# A nanobody against the acidic helix of a Clostridium DUF4325 protein

A glutamate stands out from a helix on the target, a DUF4325 domain-containing protein from Clostridium. Other acidic residues and an exposed leucine line the same face. All structures and effects described here are predictions, and no binding measurement enters into them.

Target: MNLVIKDIIGSKVASENEQGDLIFDEIATSLDKSEAEILLDFSGLKLITTAFLNNAIGKLYKNYGKEKLNNRLKIKNITDKGDVELLKLVILNAMEAA

Starting nanobody: QVQLVESGGGLVQAGGSLTLSCVASGRTFRLRALGWFRQAPGKEREFVAAISAGGGSTNYADSVKGRFTISRDDAKNTVYLQMNSLKPEETAVYYCAAPPGRRRYPNPESYRYWGQGTQVTVSS

Residues are numbered sequentially along each chain, without an antibody numbering scheme. Each mutant is made from the best design so far, called the parent, and compared with it.

## The CDR3 loop at the edge of the site

R102Y replaces the binder's Arg102, which rests against target Ile9. With R102Y installed, the nanobody is predicted to be a superior binder. Tyr102 lies against target Gly10, and binder Gln1 gains a hydrogen bond to the backbone of target Ala28. The arginine had no salt bridge to lose, and a flat ring probably suits the backbone that a glycine leaves exposed. This mutant becomes the parent.

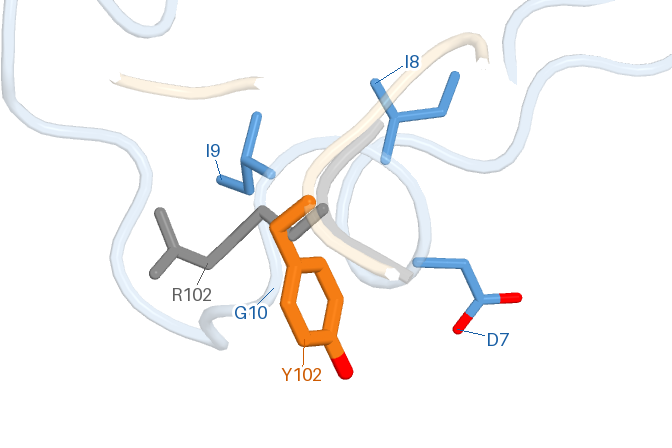
R102Y near target Asp7, Ile8, Ile9 and Gly10, with the old side chain in gray, the new one in orange and the target's residues in blue. Only one of the repeated predictions is pictured each time, with dashes for its possible hydrogen bonds; the text counts only contacts that most of the models share.

## CDR1 along the helix

R30E reverses the charge of binder Arg30, which forms a salt bridge with target Glu18. On this prediction, R30E would make binding much weaker. The mutant finds no reliable placement on the target, probably because an attraction has become a repulsion between carboxylates.

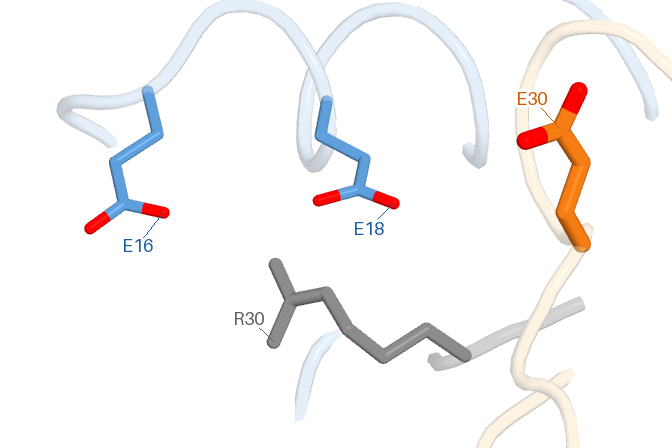
R30E laid onto the parent's pose, with target Glu16 and Glu18.

T28H and L31K come together. Binder Thr28 touches target Asp21 and Leu22 and hydrogen-bonds to Asp25, while binder Leu31 lies against target Glu18, Gln19 and Leu22. The double mutant, assessed against the target, shows a large loss in predicted affinity. Its position in the complex is uncertain. Histidine may crowd the threonine's space, and lysine may cover Leu22 poorly, but the effects cannot be separated.

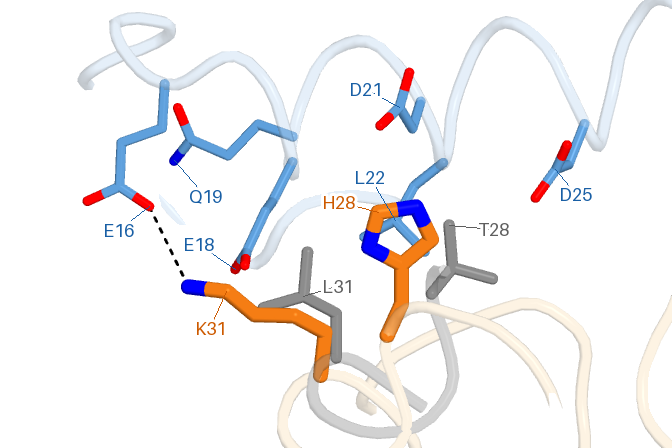
T28H and L31K with target Glu18, Gln19, Asp21, Leu22 and Asp25.

R32H alters binder Arg32, which lies across target Leu22 and forms salt bridges with Asp25 and Glu26. Against the parent, R32H is predicted to leave a far poorer binder. No dependable complex emerges. Histidine is shorter and mostly uncharged at neutral pH, so it is unlikely to bridge the two acids.

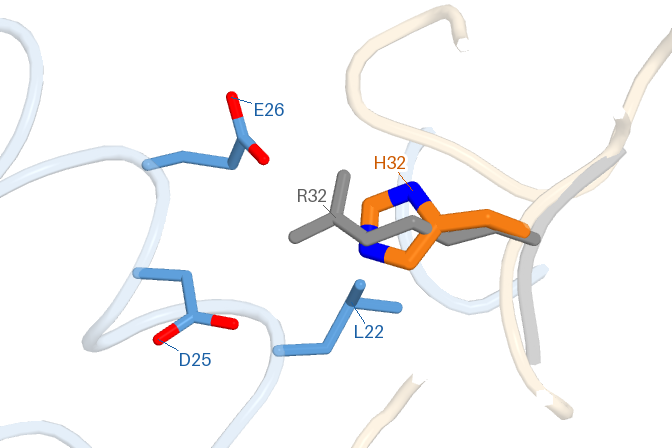
R32H laid onto the parent's pose, with target Leu22, Asp25 and Glu26.

## Contacts across CDR1 and CDR3

L31V shortens the binder leucine that touches target Glu18, Gln19 and Leu22, and Y102F removes the hydroxyl from the binder ring at target Gly10. In the model, the pair seems to diminish affinity sharply. The binding geometry is unresolved. Valine may fall short of the helix, or the hydroxyl may matter, so even these conservative substitutions cannot be assumed harmless.

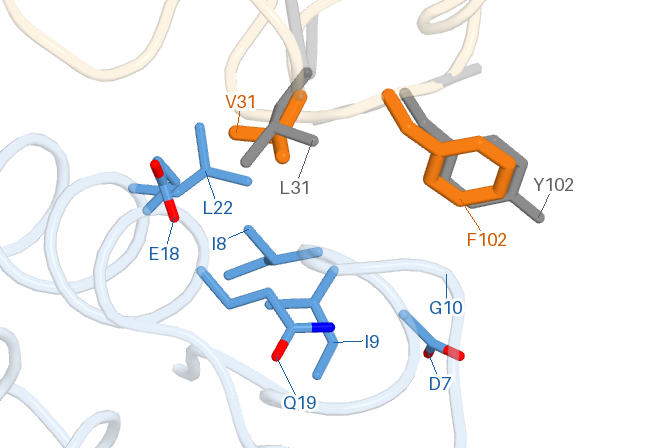
Y102F near target Asp7 to Gly10, and L31V near target Glu18, Gln19 and Leu22.

R30N is paired with Y113G. Binder Arg30 makes the salt bridge to target Glu18, and binder Tyr113 both presses against and hydrogen-bonds to target Glu26 and Thr29. In this binder, the pair greatly reduces predicted binding. The nanobody has no well-defined seat on the target. Losing either the charge or the entire aromatic side chain could account for that.

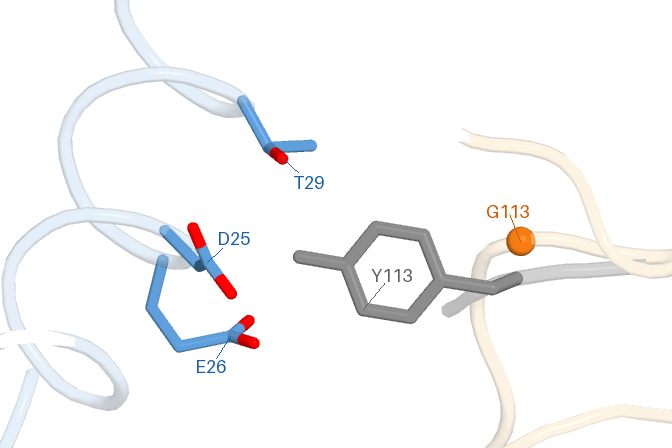
Y113G laid onto the parent's pose, with target Asp25, Glu26 and Thr29.

G101V and R112N both lie in the binder's CDR3. Gly101 only grazes target Ile8. Arg112 forms a salt bridge with target Glu26, touches Thr29 and hydrogen-bonds to Ser30, with further bonds involving the backbone at Glu26 and Lys33. With both substitutions installed, the nanobody is expected to be a far inferior binder. Its docking is uncertain. Asparagine lacks arginine's reach and charge, and valine could also restrict the loop's shape.

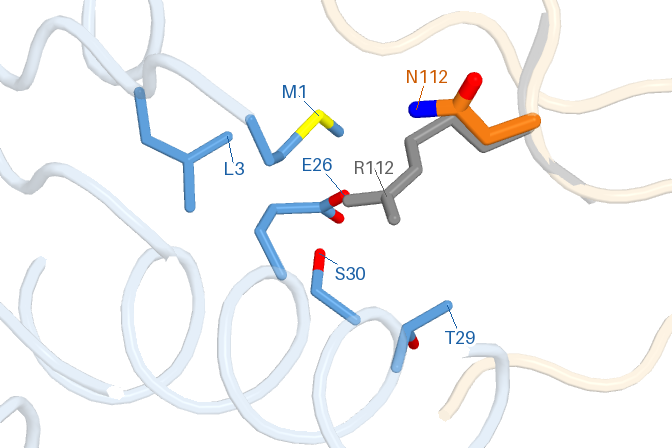
R112N laid onto the parent's pose, with target Glu26, Thr29 and Ser30.

R27Q neutralizes binder Arg27, the salt-bridge partner of target Asp21. On this prediction, R27Q would weaken binding greatly. No trustworthy arrangement of the two chains results. Glutamine can still donate hydrogen bonds, which suggests that the position needs arginine's charge or length.

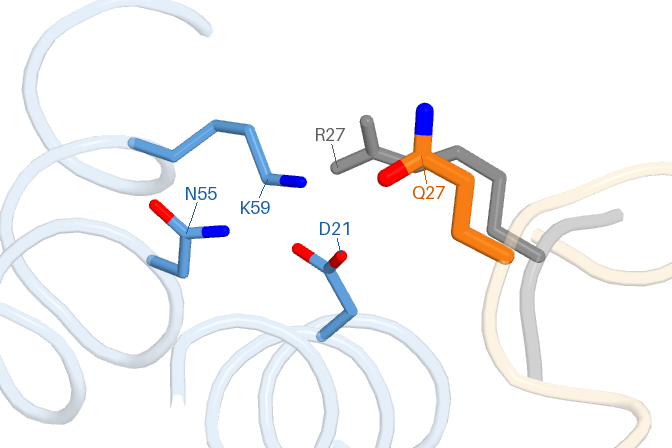
R27Q with target Asp21, Asn55 and Lys59.

## Loop positions behind the contact surface

L34M in CDR1 and P106T in CDR3 replace binder residues that make no consistent contact with the target. This mutant, assessed against the target, shows a gain in predicted affinity. Neither new residue makes a lasting contact, and binder Arg112 loses its hydrogen bond to the backbone of target Glu26. The contacts do not explain the gain, though a change in loop support or flexibility is possible. Both substitutions pass into the new parent.

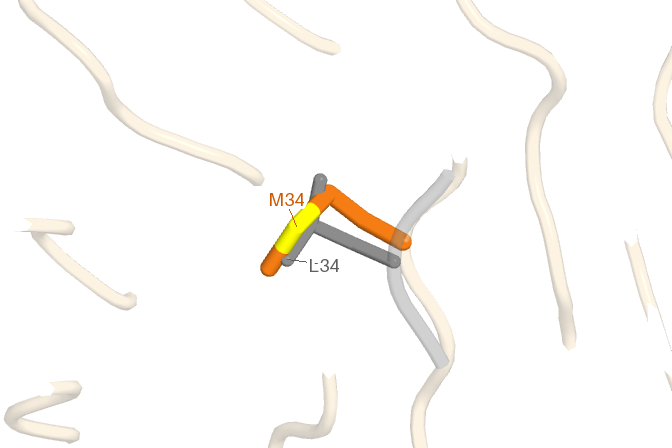
L34M, with no target residue close enough to be drawn.

## The middle of the helix and the neighboring loop

R32K and Y102K introduce lysines into the binder. Arg32 spans target Leu22, Asp25 and Glu26. In this parent, Tyr102 touches target Asp7 and Gly10, and its backbone hydrogen-bonds to that of Ile8. Against the parent, the pair is predicted to leave a much poorer binder. The complex cannot be placed with confidence. Lysine keeps the charge at position 32 but lacks the broad guanidinium group, and at 102 it gives up the ring. Either could be responsible.

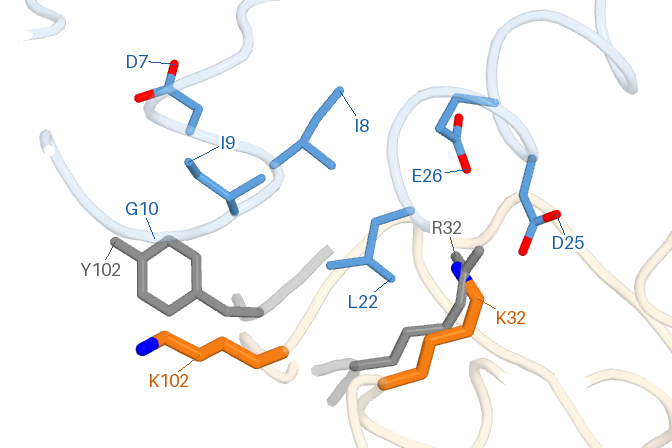
Y102K near target Asp7 to Gly10, and R32K near target Leu22, Asp25 and Glu26.

Y113D replaces the binder tyrosine that packs and hydrogen-bonds against target Glu26 and Thr29. In the model, Y113D seems to diminish affinity severely. No clear binding mode remains. Aspartate removes the ring and brings negative charge toward target Asp25 and Glu26, and both changes are probably unfavorable.

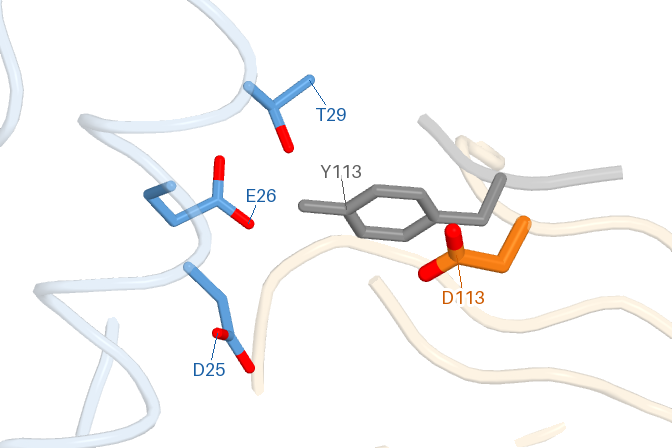
Y113D with target Asp25, Glu26 and Thr29.

Y113F removes only the hydroxyl from the same binder tyrosine at target Glu26 and Thr29. In this binder, Y113F reduces predicted binding. The complex still forms in the model, but Phe113 merely brushes target Asp25 and Thr29. Binder Arg112 gains packing against Glu26, while binder Gln1 loses its contact with Thr29, Arg27 its salt bridge to Asp21, and Thr28 its hydrogen bond to Asp25. The hydroxyl appears to anchor the ring and help align the wider interface.

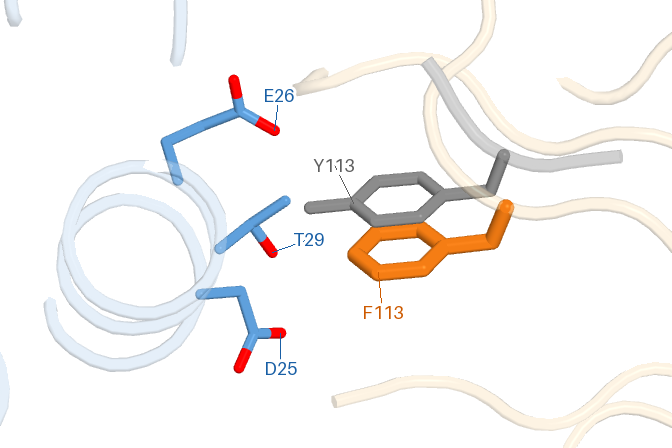
Y113F with target Asp25, Glu26 and Thr29.

Y113L puts an aliphatic side chain where binder Tyr113 meets target Glu26 and Thr29. With Y113L installed, the nanobody is predicted to be a greatly inferior binder. Its orientation on the target is undetermined. Hydrophobicity alone seems insufficient. Since phenylalanine costs less than leucine or aspartate, the ring and the hydroxyl probably both contribute.

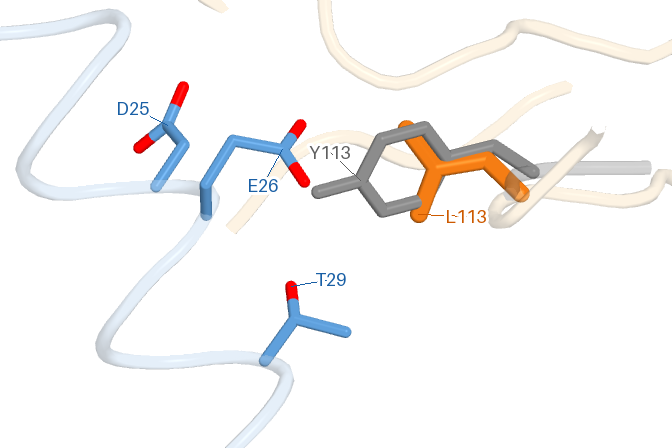
Y113L with target Asp25, Glu26 and Thr29.

## The binder residues around target Leu22

T28R and L31W enlarge the binder residues flanking target Leu22. Thr28 also contacts target Asp21 and Asp25, and Leu31 contacts Glu18 and Gln19. On this prediction, the pair would make binding far weaker. No convincing fit is found. Although arginine complements the nearby acids in charge, one or both side chains may be too bulky.

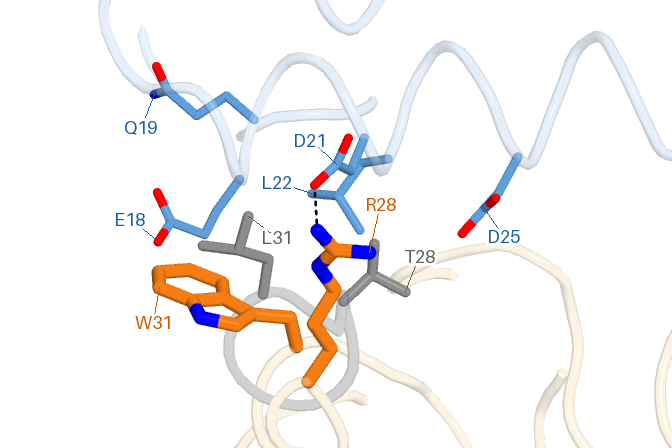
T28R and L31W with target Glu18, Gln19, Asp21, Leu22 and Asp25.

L31F changes the binder leucine at target Glu18, Gln19 and Leu22, while A53G changes a CDR2 residue with no regular target contact. The mutant, assessed against the target, shows a large loss in predicted affinity. Phe31 still touches Glu18 and Leu22 but misses Gln19, and binder Arg30 loses its salt bridge to Glu18. Gly53 makes no stable contact. The ring may displace the neighboring arginine, although an effect of the more flexible CDR2 cannot be excluded.

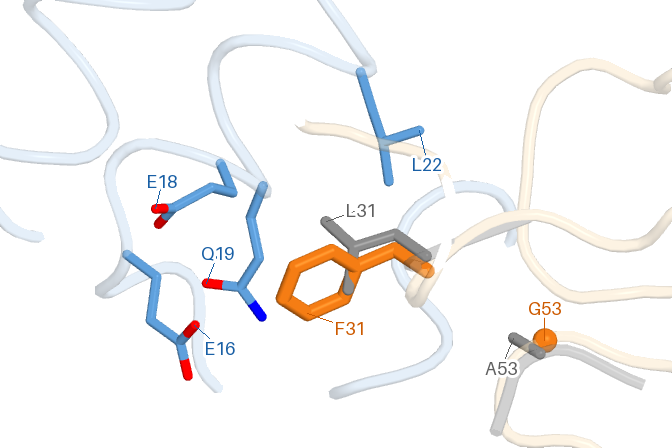
L31F and A53G, with target Glu16, Glu18, Gln19 and Leu22.

T28H returns, now with R112S. Binder Thr28 sits among target Asp21, Leu22 and Asp25, and binder Arg112 engages target Glu26, Thr29 and Ser30. Against the parent, the pair is predicted to leave a far poorer binder. The model settles on no reliable complex. Serine cannot replace the salt bridge, and histidine may again crowd the helix, but neither is tested alone.

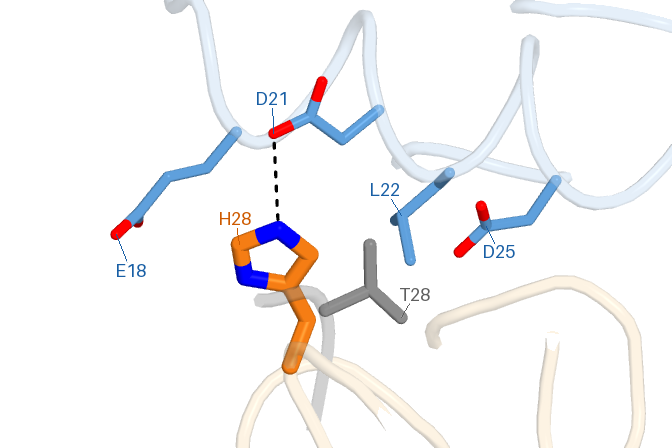
T28H with target Glu18, Asp21, Leu22 and Asp25.

## CDR2 and the edge of the site

G55D alters a binder CDR2 glycine without sustained target contact. With it, Y102W enlarges the binder ring that touches target Asp7 and Gly10, at a position whose backbone bonds to Ile8. In the model, the pair seems to enhance affinity. Trp102 keeps the Gly10 packing and the Ile8 bond, and it hydrogen-bonds to the backbone of Asp7, presumably through its indole NH. Binder Arg112 regains its bond to the backbone of target Glu26, while Asp55 makes no persistent contact. Tryptophan offers the more visible explanation, but its share is not isolated. Both substitutions are kept.

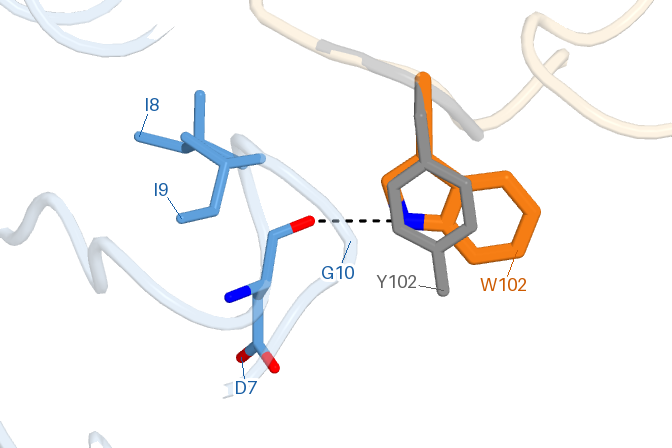
Y102W with target Asp7, Ile8, Ile9 and Gly10.

## The whole interface

The best design carries L34M, G55D, R102W and P106T. It is predicted to bind far better than the starting nanobody, with a confidently modelled interface.

Final nanobody: QVQLVESGGGLVQAGGSLTLSCVASGRTFRLRAMGWFRQAPGKEREFVAAISAGDGSTNYADSVKGRFTISRDDAKNTVYLQMNSLKPEETAVYYCAAPPGWRRYTNPESYRYWGQGTQVTVSS

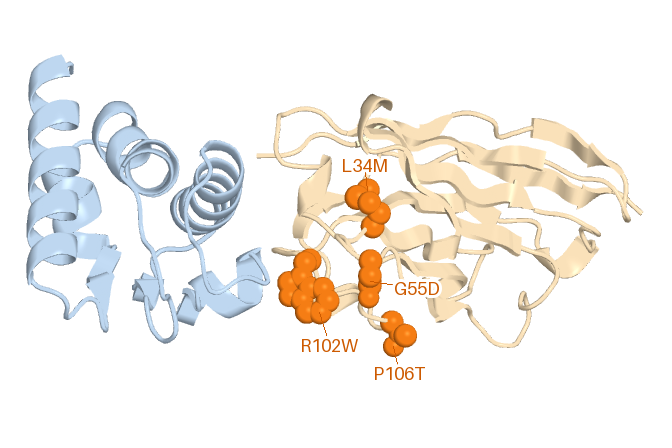
The final complex, with the target in pale blue, the binder in pale orange and the side chains that differ from the start as orange spheres.

The predictions favor a binder that meets the acidic helix with arginines: Arg27 at target Asp21, Arg30 at Glu16 and Glu18, Arg32 at Asp25 and Glu26, and Arg112 at Glu26 and Ser30. Single substitutions support the first three, while Arg112 changes only in double mutants. Binder position 113 favors tyrosine, with both ring and hydroxyl against target Glu26 and Thr29.

Around target Leu22, the predictions favor keeping the binder's small, polar Thr28 and aliphatic Leu31, though this evidence also comes from double mutants. Binder position 102 favors an aromatic side chain that can donate a hydrogen bond, lying against target Gly10. Changes to avoid are acids facing the helix, neutral replacements for the bridging arginines, loss of the Tyr113 hydroxyl and, less certainly, extra bulk beside target Leu22.